A site that places charged side chains beside an exposed nonpolar surface poses a double chemical problem: a binder must cover the nonpolar atoms while compensating any charges that it takes out of water. The DUF2187 domain-containing protein from Halobacillus presented such a site to an antibody Fv. Every structure and effect described here was computed, and none rests on a binding measurement.

The target sequence was: MDMFRTGDRIEVFSAGRSIGTGVFIQFSSDNEDLNLHNDFLLWVEDKDQSAHMTDMSSINIRKIT

The starting Fv was: VH: QVQLVQSGAEVKKPGSSVKVSCKASGGFFKLWAIHWVRQAPGQGLEWMGEIILVFSITDYNQRFKGRVTITADESTSTAYMELSSLRSEDTAVYYCARLDITSGIRGLDIWGQGTLVTVSS VL: DIVMTQTPLSLSVTPGQPASISCRSSQSVVDSEGIRDLHWYLQKPGQSPQLLIYEASNRFSGVPDRFSGSGSGTDFTLKISRVEAEDVGVYYCMQHPQSPGTFGQGTKLEIK

This is the structural model for those sequences.
């Protein structure tokens, strides 16, 4: 099962270039309280421990260690 | 050193509600999930739900059919669990427990002392 | 719901002897990356539960090395190489993050 789970370490890419690493929280499509038009990655970026919502249409993500 | 300190014991009547608090000291509360687990007298542990503090994401055990609500107040580093429409079978010790989502430890590593809630007519 | 089944439910052990506790899940608790989402807790008499083993085999900080965990898929084991008096209590396996989180029934360890 190729599922992302809260707490997974991830790297986020835009146009094939890494834009950061951090911690996966959730996809917005899986959140009952979010009624968003697009699907978003909810994650915490390592650089400053800040929370981000990043549009999935413009990125790719992968698990890292 | 991280600690979770819960509110004191409660005696409640059937049909009422209870709200148990869980105050954290130390650490970065925002980066945690707080889980709630209960234990009826002489029984095992039962998972009730969790809140992931960043984004305030909740997940509930459907056995409680919407009777449980988990919230948090970041300004006081306190999580809350409210259980409504209480029944005698809700008599239990209620625990809060922490998962630090950034630590790499995927277990509940810090537990509160427990809060006895007694439901009796 | 994933059902977690522990055996035995009660265990009486002479000090210095080994103990073994089994936990079986109704569905796999191993993810596609091989992470085993099976955790062990000890509840000593009159105390809150405490983490012993996370992700099947990792000892939590301060846990003596006489405790070890193993297993994969649906079949997991906690072993105590030499039981001591301080090991008395109820041992629970747990799976998370598959929703809802679920515990085994508990295994009560006593000194004979």
């Amino acid at each position: 099962m190729d599922m992302f789970r809260t707490g997974d370490r991830i790297e986020v890419f835009s146009a094939g270039r890494s834009i950061g690493t951090g911690v996966f929280i959730q996809f917005s499509s899986d959140n009952e309280d979010l009624n968003l038009h697009n699907d978003f990655l909810l994650w915490v970026e390592d650089k400053d421990q800040s929370a981000h919502m990043t549009d999935m249409s413009s990125i790719n993500i992968r698990k890292i260690t | 050193q991280v600690q979770l300190v819960q509110s004191g014991a409660e005696v409640k009547k059937p049909g009422s509600s209870v709200k148990v608090s869980c105050k954290a000291s130390g650490g970065f509360f925002k980066l945690w999930a707080i889980h709630w687990v209960r234990q009826a007298p002489g029984q095992g542990l039962e998972w009730m739900g969790e809140i992931i503090l960043v984004f305030s994401i909740t997940d509930y055990n459907q056995r409680f059919k919407g009777r449980v609500t988990i919230t948090a107040d970041e300004s006081t580093s306190t999580a809350y669990m409210e259980l409504s429409s209480l029944r005698s079978e809700d008599t239990a010790v209620y625990y809060c427990a922490r998962l630090d989502i950034t630590s790499g430890i995927r277990g509940l590593d810090i537990w509160g002392q427990g809060t006895l809630v007694t439901v009796s007519s | 719901d994933i059902v977690m089944t522990q055996t035995p439910l009660s265990l009486s052990v002479t000090p210095g002897q080994p103990a073994s506790i089994s936990c079986r899940s109704s569905q796999s608790v191993v993810d596609s990356e091989g992470i085993r989402d099976l955790h062990w807790y000890l509840q000593k008499p009159g105390q809150s539960p405490q983490l012993l083993i996370y992700e099947a085999s990792n000892r939590f900080s301060g846990v003596p090395d006489r405790f070890s965990g193993s297993g994969s898929g649906t079949d997991f084991t906690l072993k105590i190489s030499r039981v001591e008096a301080e090991d008395v209590g109820v041992y629970y396996c747990m799976q998370h993050p598959q929703s809802p989180g679920t515990f085994g029934q508990g295994t009560k360890l006593e000194i004979k």

Residues are numbered sequentially along each chain, not by an antibody scheme, and those of the binder are marked heavy or light. In the starting model, heavy CDR-H1 and CDR-H2 lay over target Thr6, Ile25, Gln26, Leu42, Val44 and Ala51, while CDR-H3 and the light chain faced target Arg5, Asp8 and Lys63. Each variant was made from, and compared with, the best design so far.

Light p.Ser32Asp, in CDR-L1, was predicted to be tolerated, with essentially no change. The serine had only grazed target Met3 and Lys63, so there was probably little to lose. The aspartate could not be placed reliably, and the serine was retained.

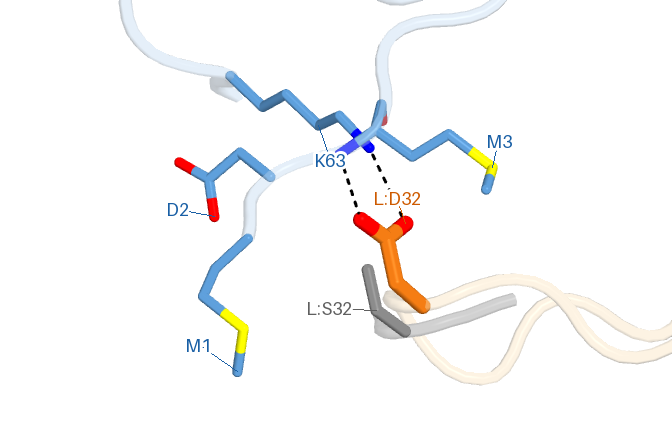
Light p.Ser32Asp is shown near target Met3 and Lys63, with the old side chain in gray, the new one in orange and target residues in blue. Throughout, dashed lines are the polar contacts of just the one model drawn; some don't hold up in repeat predictions, and the text doesn't count them.

Heavy p.Ile101Gln, in CDR-H3, lowered predicted affinity and was not kept. The isoleucine had made marginal contact with target Thr6, Gly7, Val23 and Ile25. The glutamine's position was uncertain, but a longer, polar side chain may have been ill suited to this largely nonpolar surface.

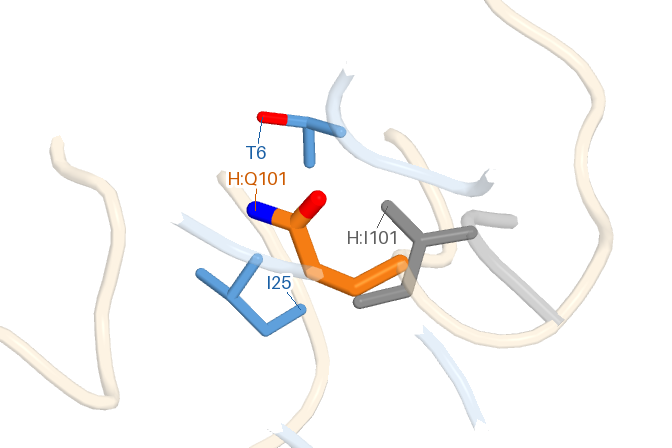
Heavy p.Ile101Gln is shown with target Thr6 and Ile25.

With light p.Glu33Asp, in CDR-L1, the Fv was expected to be a stronger binder. The glutamate had rested against target Lys63 with its charge close to the like charge of target Asp2. Shorter by a methylene, the aspartate formed a salt bridge with the lysine and no longer approached target Asp2, which probably explained the gain. Heavy Ile101 also settled against target Thr6. This variant became the best design so far.

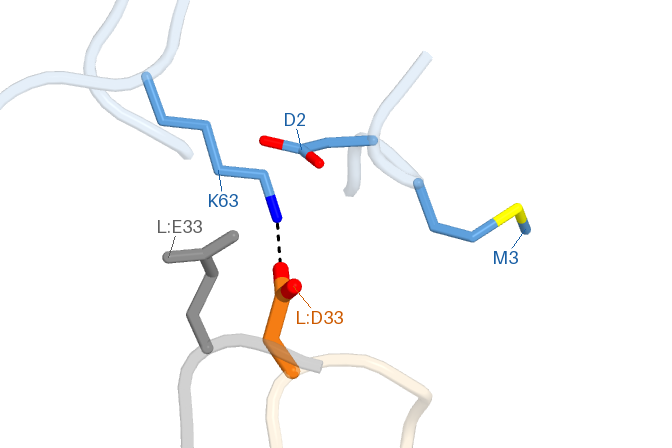
Light p.Glu33Asp is shown with target Asp2, Met3 and Lys63.

The predicted effect of light p.Pro97Leu, in CDR-L3, was positive. Whereas the proline had only brushed target Arg5 in the preceding model, the leucine lay against it, and the backbone of light His96 gained a hydrogen bond to the same arginine. Arginine has an aliphatic stem and a flat head that a nonpolar neighbour can cover, and the greater reach of leucine may have served this purpose. The replacement was carried forward.

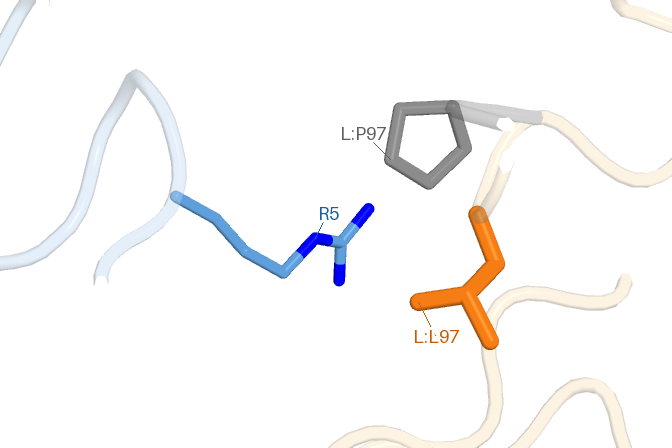
Light p.Pro97Leu is shown beside target Arg5.

Heavy p.Arg106Tyr, in CDR-H3, was predicted to be severely damaging. Despite their like charges, the arginine had leaned on target Arg5, while forming a hydrogen bond to the backbone of target Thr6 and a salt bridge with target Asp8. The tyrosine instead lay against target Gly7 and hydrogen bonded to its backbone and to target Asp8. Light Asp31 lost its packing against target Arg5, and light His96 its hydrogen bond, although light Ile35 gained contact there and light Asp33 no longer sat near the like charge of target Asp8. Neutral hydrogen bonds apparently could not replace the ion pair, and the arginine stayed.

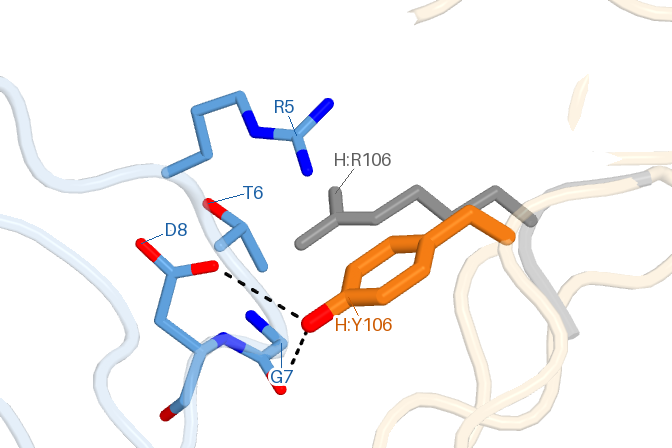
Heavy p.Arg106Tyr is shown with target Arg5, Thr6, Gly7 and Asp8.

Heavy p.Val54Trp, in CDR-H2, made the Fv far less likely to bind, by the model, and was discarded. The valine had fitted against Ile25 and Val44 on the target's strands. No dependable arrangement emerged for the tryptophan, whose indole was plausibly too large for the space.

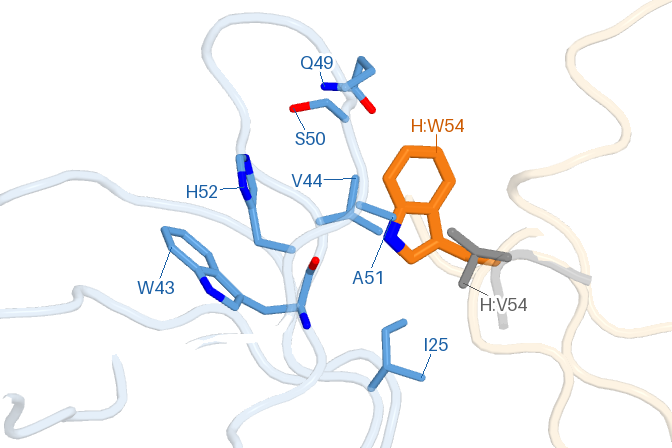
Heavy p.Val54Trp is laid onto the earlier design's pose, near target Ile25, Val44 and Ala51.

Predicted affinity was much lower with heavy p.Arg106Glu, which was not adopted. The replacement removed the arginine that had engaged target Arg5, Thr6 and Asp8, and the new contacts could not be assigned. Charge reversal would be expected to turn attraction to target Asp8 into repulsion. Together with the tyrosine variant, this suggested a need for a long, positively charged side chain.

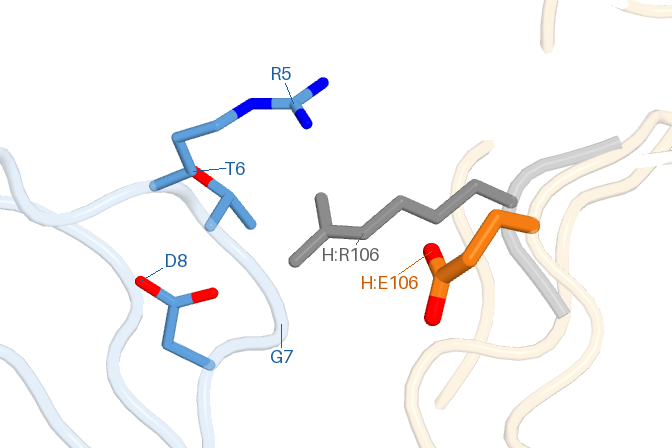
Heavy p.Arg106Glu is superimposed on the earlier design's pose, with target Arg5, Thr6, Gly7 and Asp8.

Heavy p.Ile52Thr, in CDR-H2, had a strongly negative predicted effect, and the isoleucine was kept. That side chain had covered target Thr6, whereas the threonine's placement remained unresolved. Threonine preserves the β-branch but is shorter and carries a hydroxyl, so a loss of nonpolar cover was a likely cause.

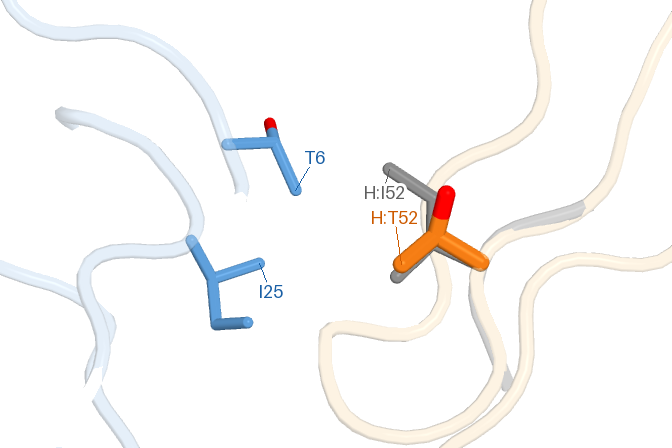
Heavy p.Ile52Thr is laid onto the earlier design's pose, beside target Thr6 and Ile25.

The variant carrying heavy p.Ile101Thr was expected to be a much weaker binder and was set aside. The isoleucine had only skimmed target Gly7, Val23 and Ile25, and the threonine could not be located with confidence. Such light contacts did not explain so large a loss. As with glutamine, however, a polar group may have been costly to bury here.

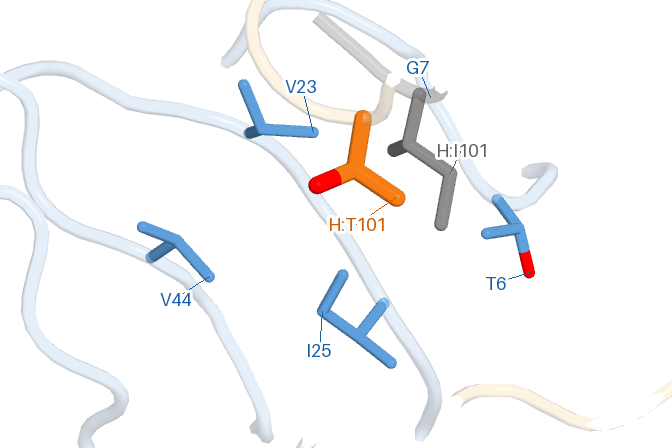
Heavy p.Ile101Thr is shown with target Thr6, Gly7, Val23 and Ile25.

Light p.Ser32Thr left predicted affinity about the same. Like the serine, the threonine made only glancing contact with target Met3 and Lys63, its extra methyl adding nothing evident. This agreed with the aspartate variant in suggesting a permissive edge position, and the serine remained.

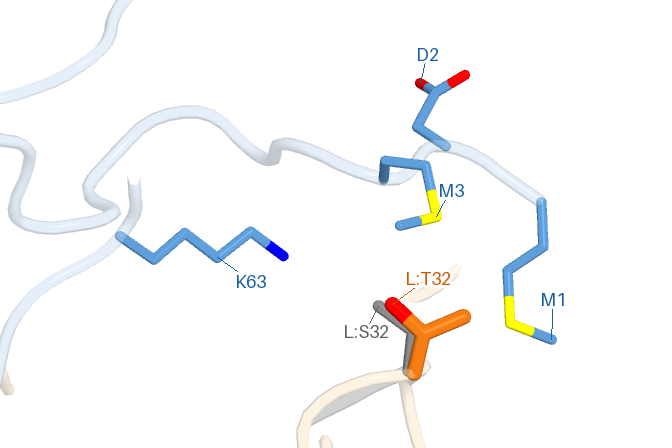
Light p.Ser32Thr is shown near target Met3 and Lys63.

Light p.Asp33Asn was predicted to be highly damaging and was not retained. The aspartate had lain against target Lys63 and formed a salt bridge with it, though by this stage it also sat near the like charge of target Asp8. The model gave no trustworthy geometry for the asparagine. Because the two side chains are almost identical in size, the result pointed to the negative charge as the useful property.

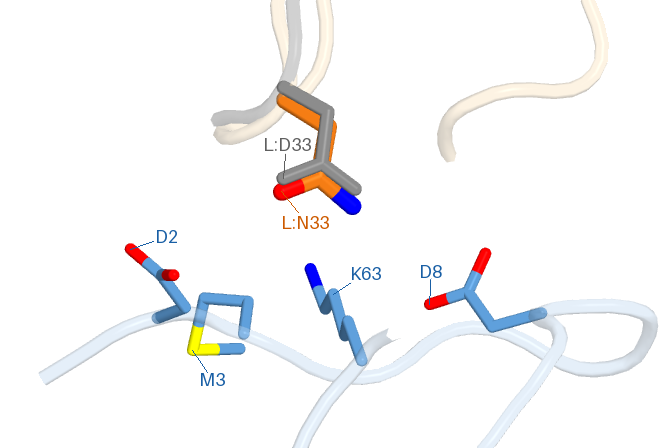
Light p.Asp33Asn is superimposed on the earlier design's pose, with target Asp2, Asp8 and Lys63.

For light p.Asp37Val, in CDR-L1, the predicted effect was negative. A salt bridge with target Arg5 gave way to simple packing against it. That arginine also lost its packing with light Asp31 and light Leu97 and its hydrogen bond to the backbone of light His96. The aspartate, which was kept, therefore seemed to hold the arginine where its other partners could reach it.

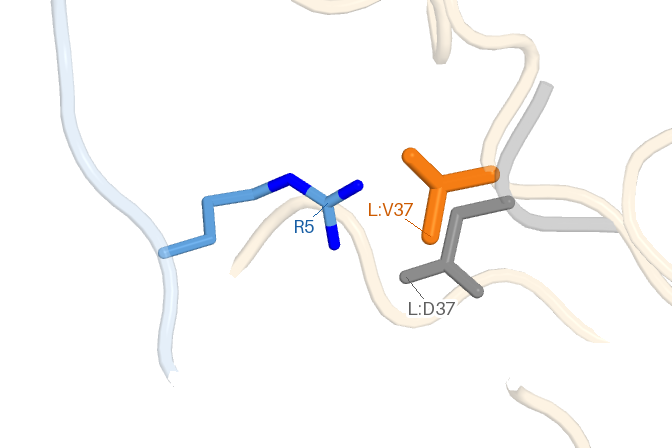
Light p.Asp37Val is shown beside target Arg5.

Heavy p.Leu31Phe, in CDR-H1, yielded a variant expected to be a weaker binder. The leucine had rested on target Val44, and the phenylalanine kept that contact while also reaching target Gln49. The contacts alone did not account for the decline, although the rigid ring may have fitted less comfortably. Leucine stayed in place.

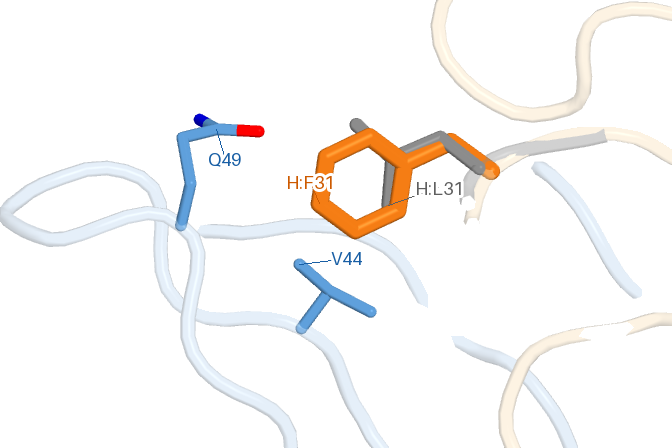
Heavy p.Leu31Phe is shown with target Val44 and Gln49.

After heavy p.Phe55Ile, in CDR-H2, binding was far less likely according to the model. The phenylalanine had spanned target Ile25, Leu42, Ala51 and Met53, a broad hydrophobic patch on the strands. The isoleucine's contacts were uncertain, but a smaller, branched side chain probably could not cover the same area as the flat ring. The replacement was dropped.

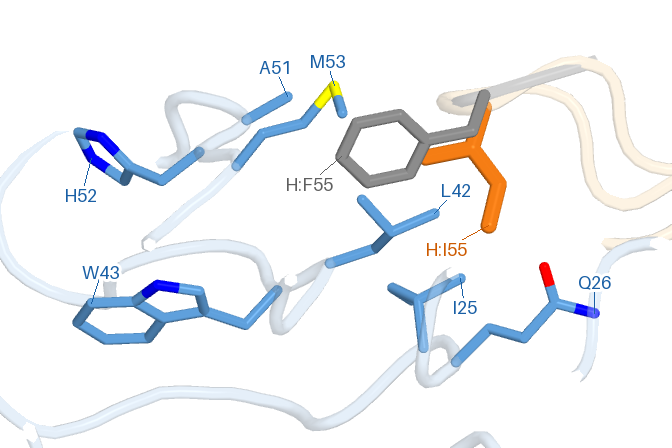
Heavy p.Phe55Ile is laid onto the earlier design's pose, with target Ile25, Leu42, Ala51 and Met53.

Heavy p.Ile101Val was predicted to be advantageous. Where the isoleucine had scarcely reached target Gly7, Val23 and Ile25, the valine sat against target Thr6, although the backbone hydrogen bond from light His96 to target Arg5 was lost. Valine closely matches threonine in shape, so their opposite outcomes, along with that of glutamine, suggested a preference for a side chain both compact and nonpolar. This variant became the best design so far.

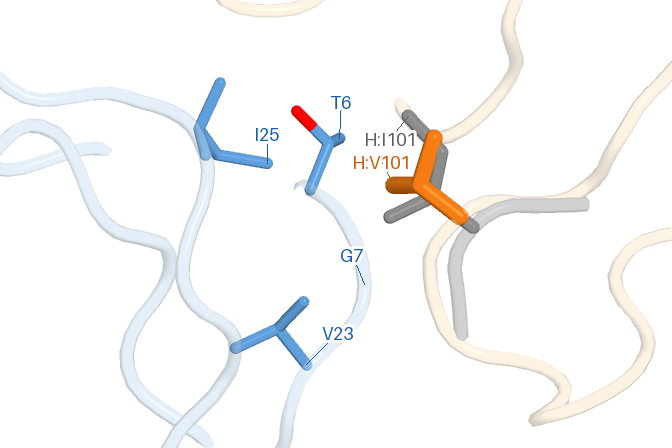
Heavy p.Ile101Val is shown with target Thr6, Gly7, Val23 and Ile25.

Light p.Asp31Gln, in CDR-L1, gave lower predicted affinity and was not carried forward. The aspartate had both lain against target Arg5 and formed a salt bridge with it. The glutamine kept the packing and hydrogen bonded to target Arg5 and Asp8, but could not supply the charge. Heavy Arg106 also lost its packing against target Arg5 and its hydrogen bond to target Thr6, and light Asp33 its packing against target Lys63. The longer, neutral side chain appeared to unsettle the surrounding network.

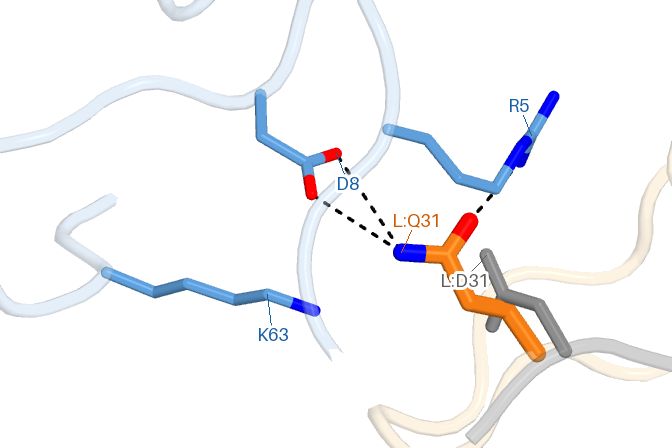
Light p.Asp31Gln is shown with target Arg5, Asp8 and Lys63.

With heavy p.Phe28Lys, in CDR-H1, predicted affinity was higher. The phenylalanine had hardly met target Gln49, whereas the lysine formed a hydrogen bond with it. A flexible donor probably suited this polar border of the hydrophobic patch better than an aromatic ring did, and the replacement was kept.

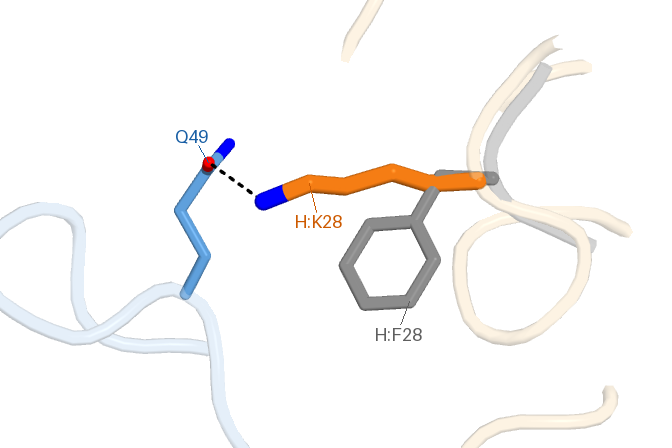
Heavy p.Phe28Lys is shown beside target Gln49.

The best design overall combined light p.Glu33Asp and p.Pro97Leu with heavy p.Ile101Val and p.Phe28Lys. It was expected to be a far stronger binder than the starting Fv, although its interface was predicted with only moderate confidence. In this model, heavy Val101 lay against target Ile25, and heavy Thr102 against target Val23.

Its sequence was: VH: QVQLVQSGAEVKKPGSSVKVSCKASGGKFKLWAIHWVRQAPGQGLEWMGEIILVFSITDYNQRFKGRVTITADESTSTAYMELSSLRSEDTAVYYCARLDVTSGIRGLDIWGQGTLVTVSS VL: DIVMTQTPLSLSVTPGQPASISCRSSQSVVDSDGIRDLHWYLQKPGQSPQLLIYEASNRFSGVPDRFSGSGSGTDFTLKISRVEAEDVGVYYCMQHLQSPGTFGQGTKLEIK

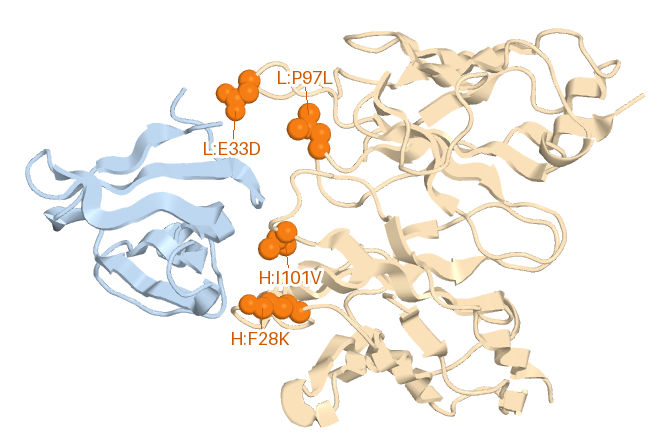
The whole final complex is shown with the target in pale blue, the binder in pale orange and the side chains that differ from the start as orange spheres.

On the target's strands, the predictions favored nonpolar side chains of closely matched size: an aromatic ring at heavy 55 over target Ile25, Leu42, Ala51 and Met53, compact valines at heavy 54 and 101, and leucine at heavy 31 against target Val44. Alongside these, they favored isoleucine at heavy 52 over target Thr6 and a flexible hydrogen bond donor at heavy 28 for target Gln49.

In the charged region, they favored ion pairs, with arginine at heavy 106 for target Asp8, aspartate at light 33 for target Lys63, and aspartates at light 31 and 37 for target Arg5, which leucine at light 97 helped to cover. Light 32 tolerated both replacements tried. The changes to avoid, by these predictions, were neutralizing or reversing a paired charge, introducing polarity at heavy 52 or 101, enlarging heavy 31 or 54, and removing the ring at heavy 55.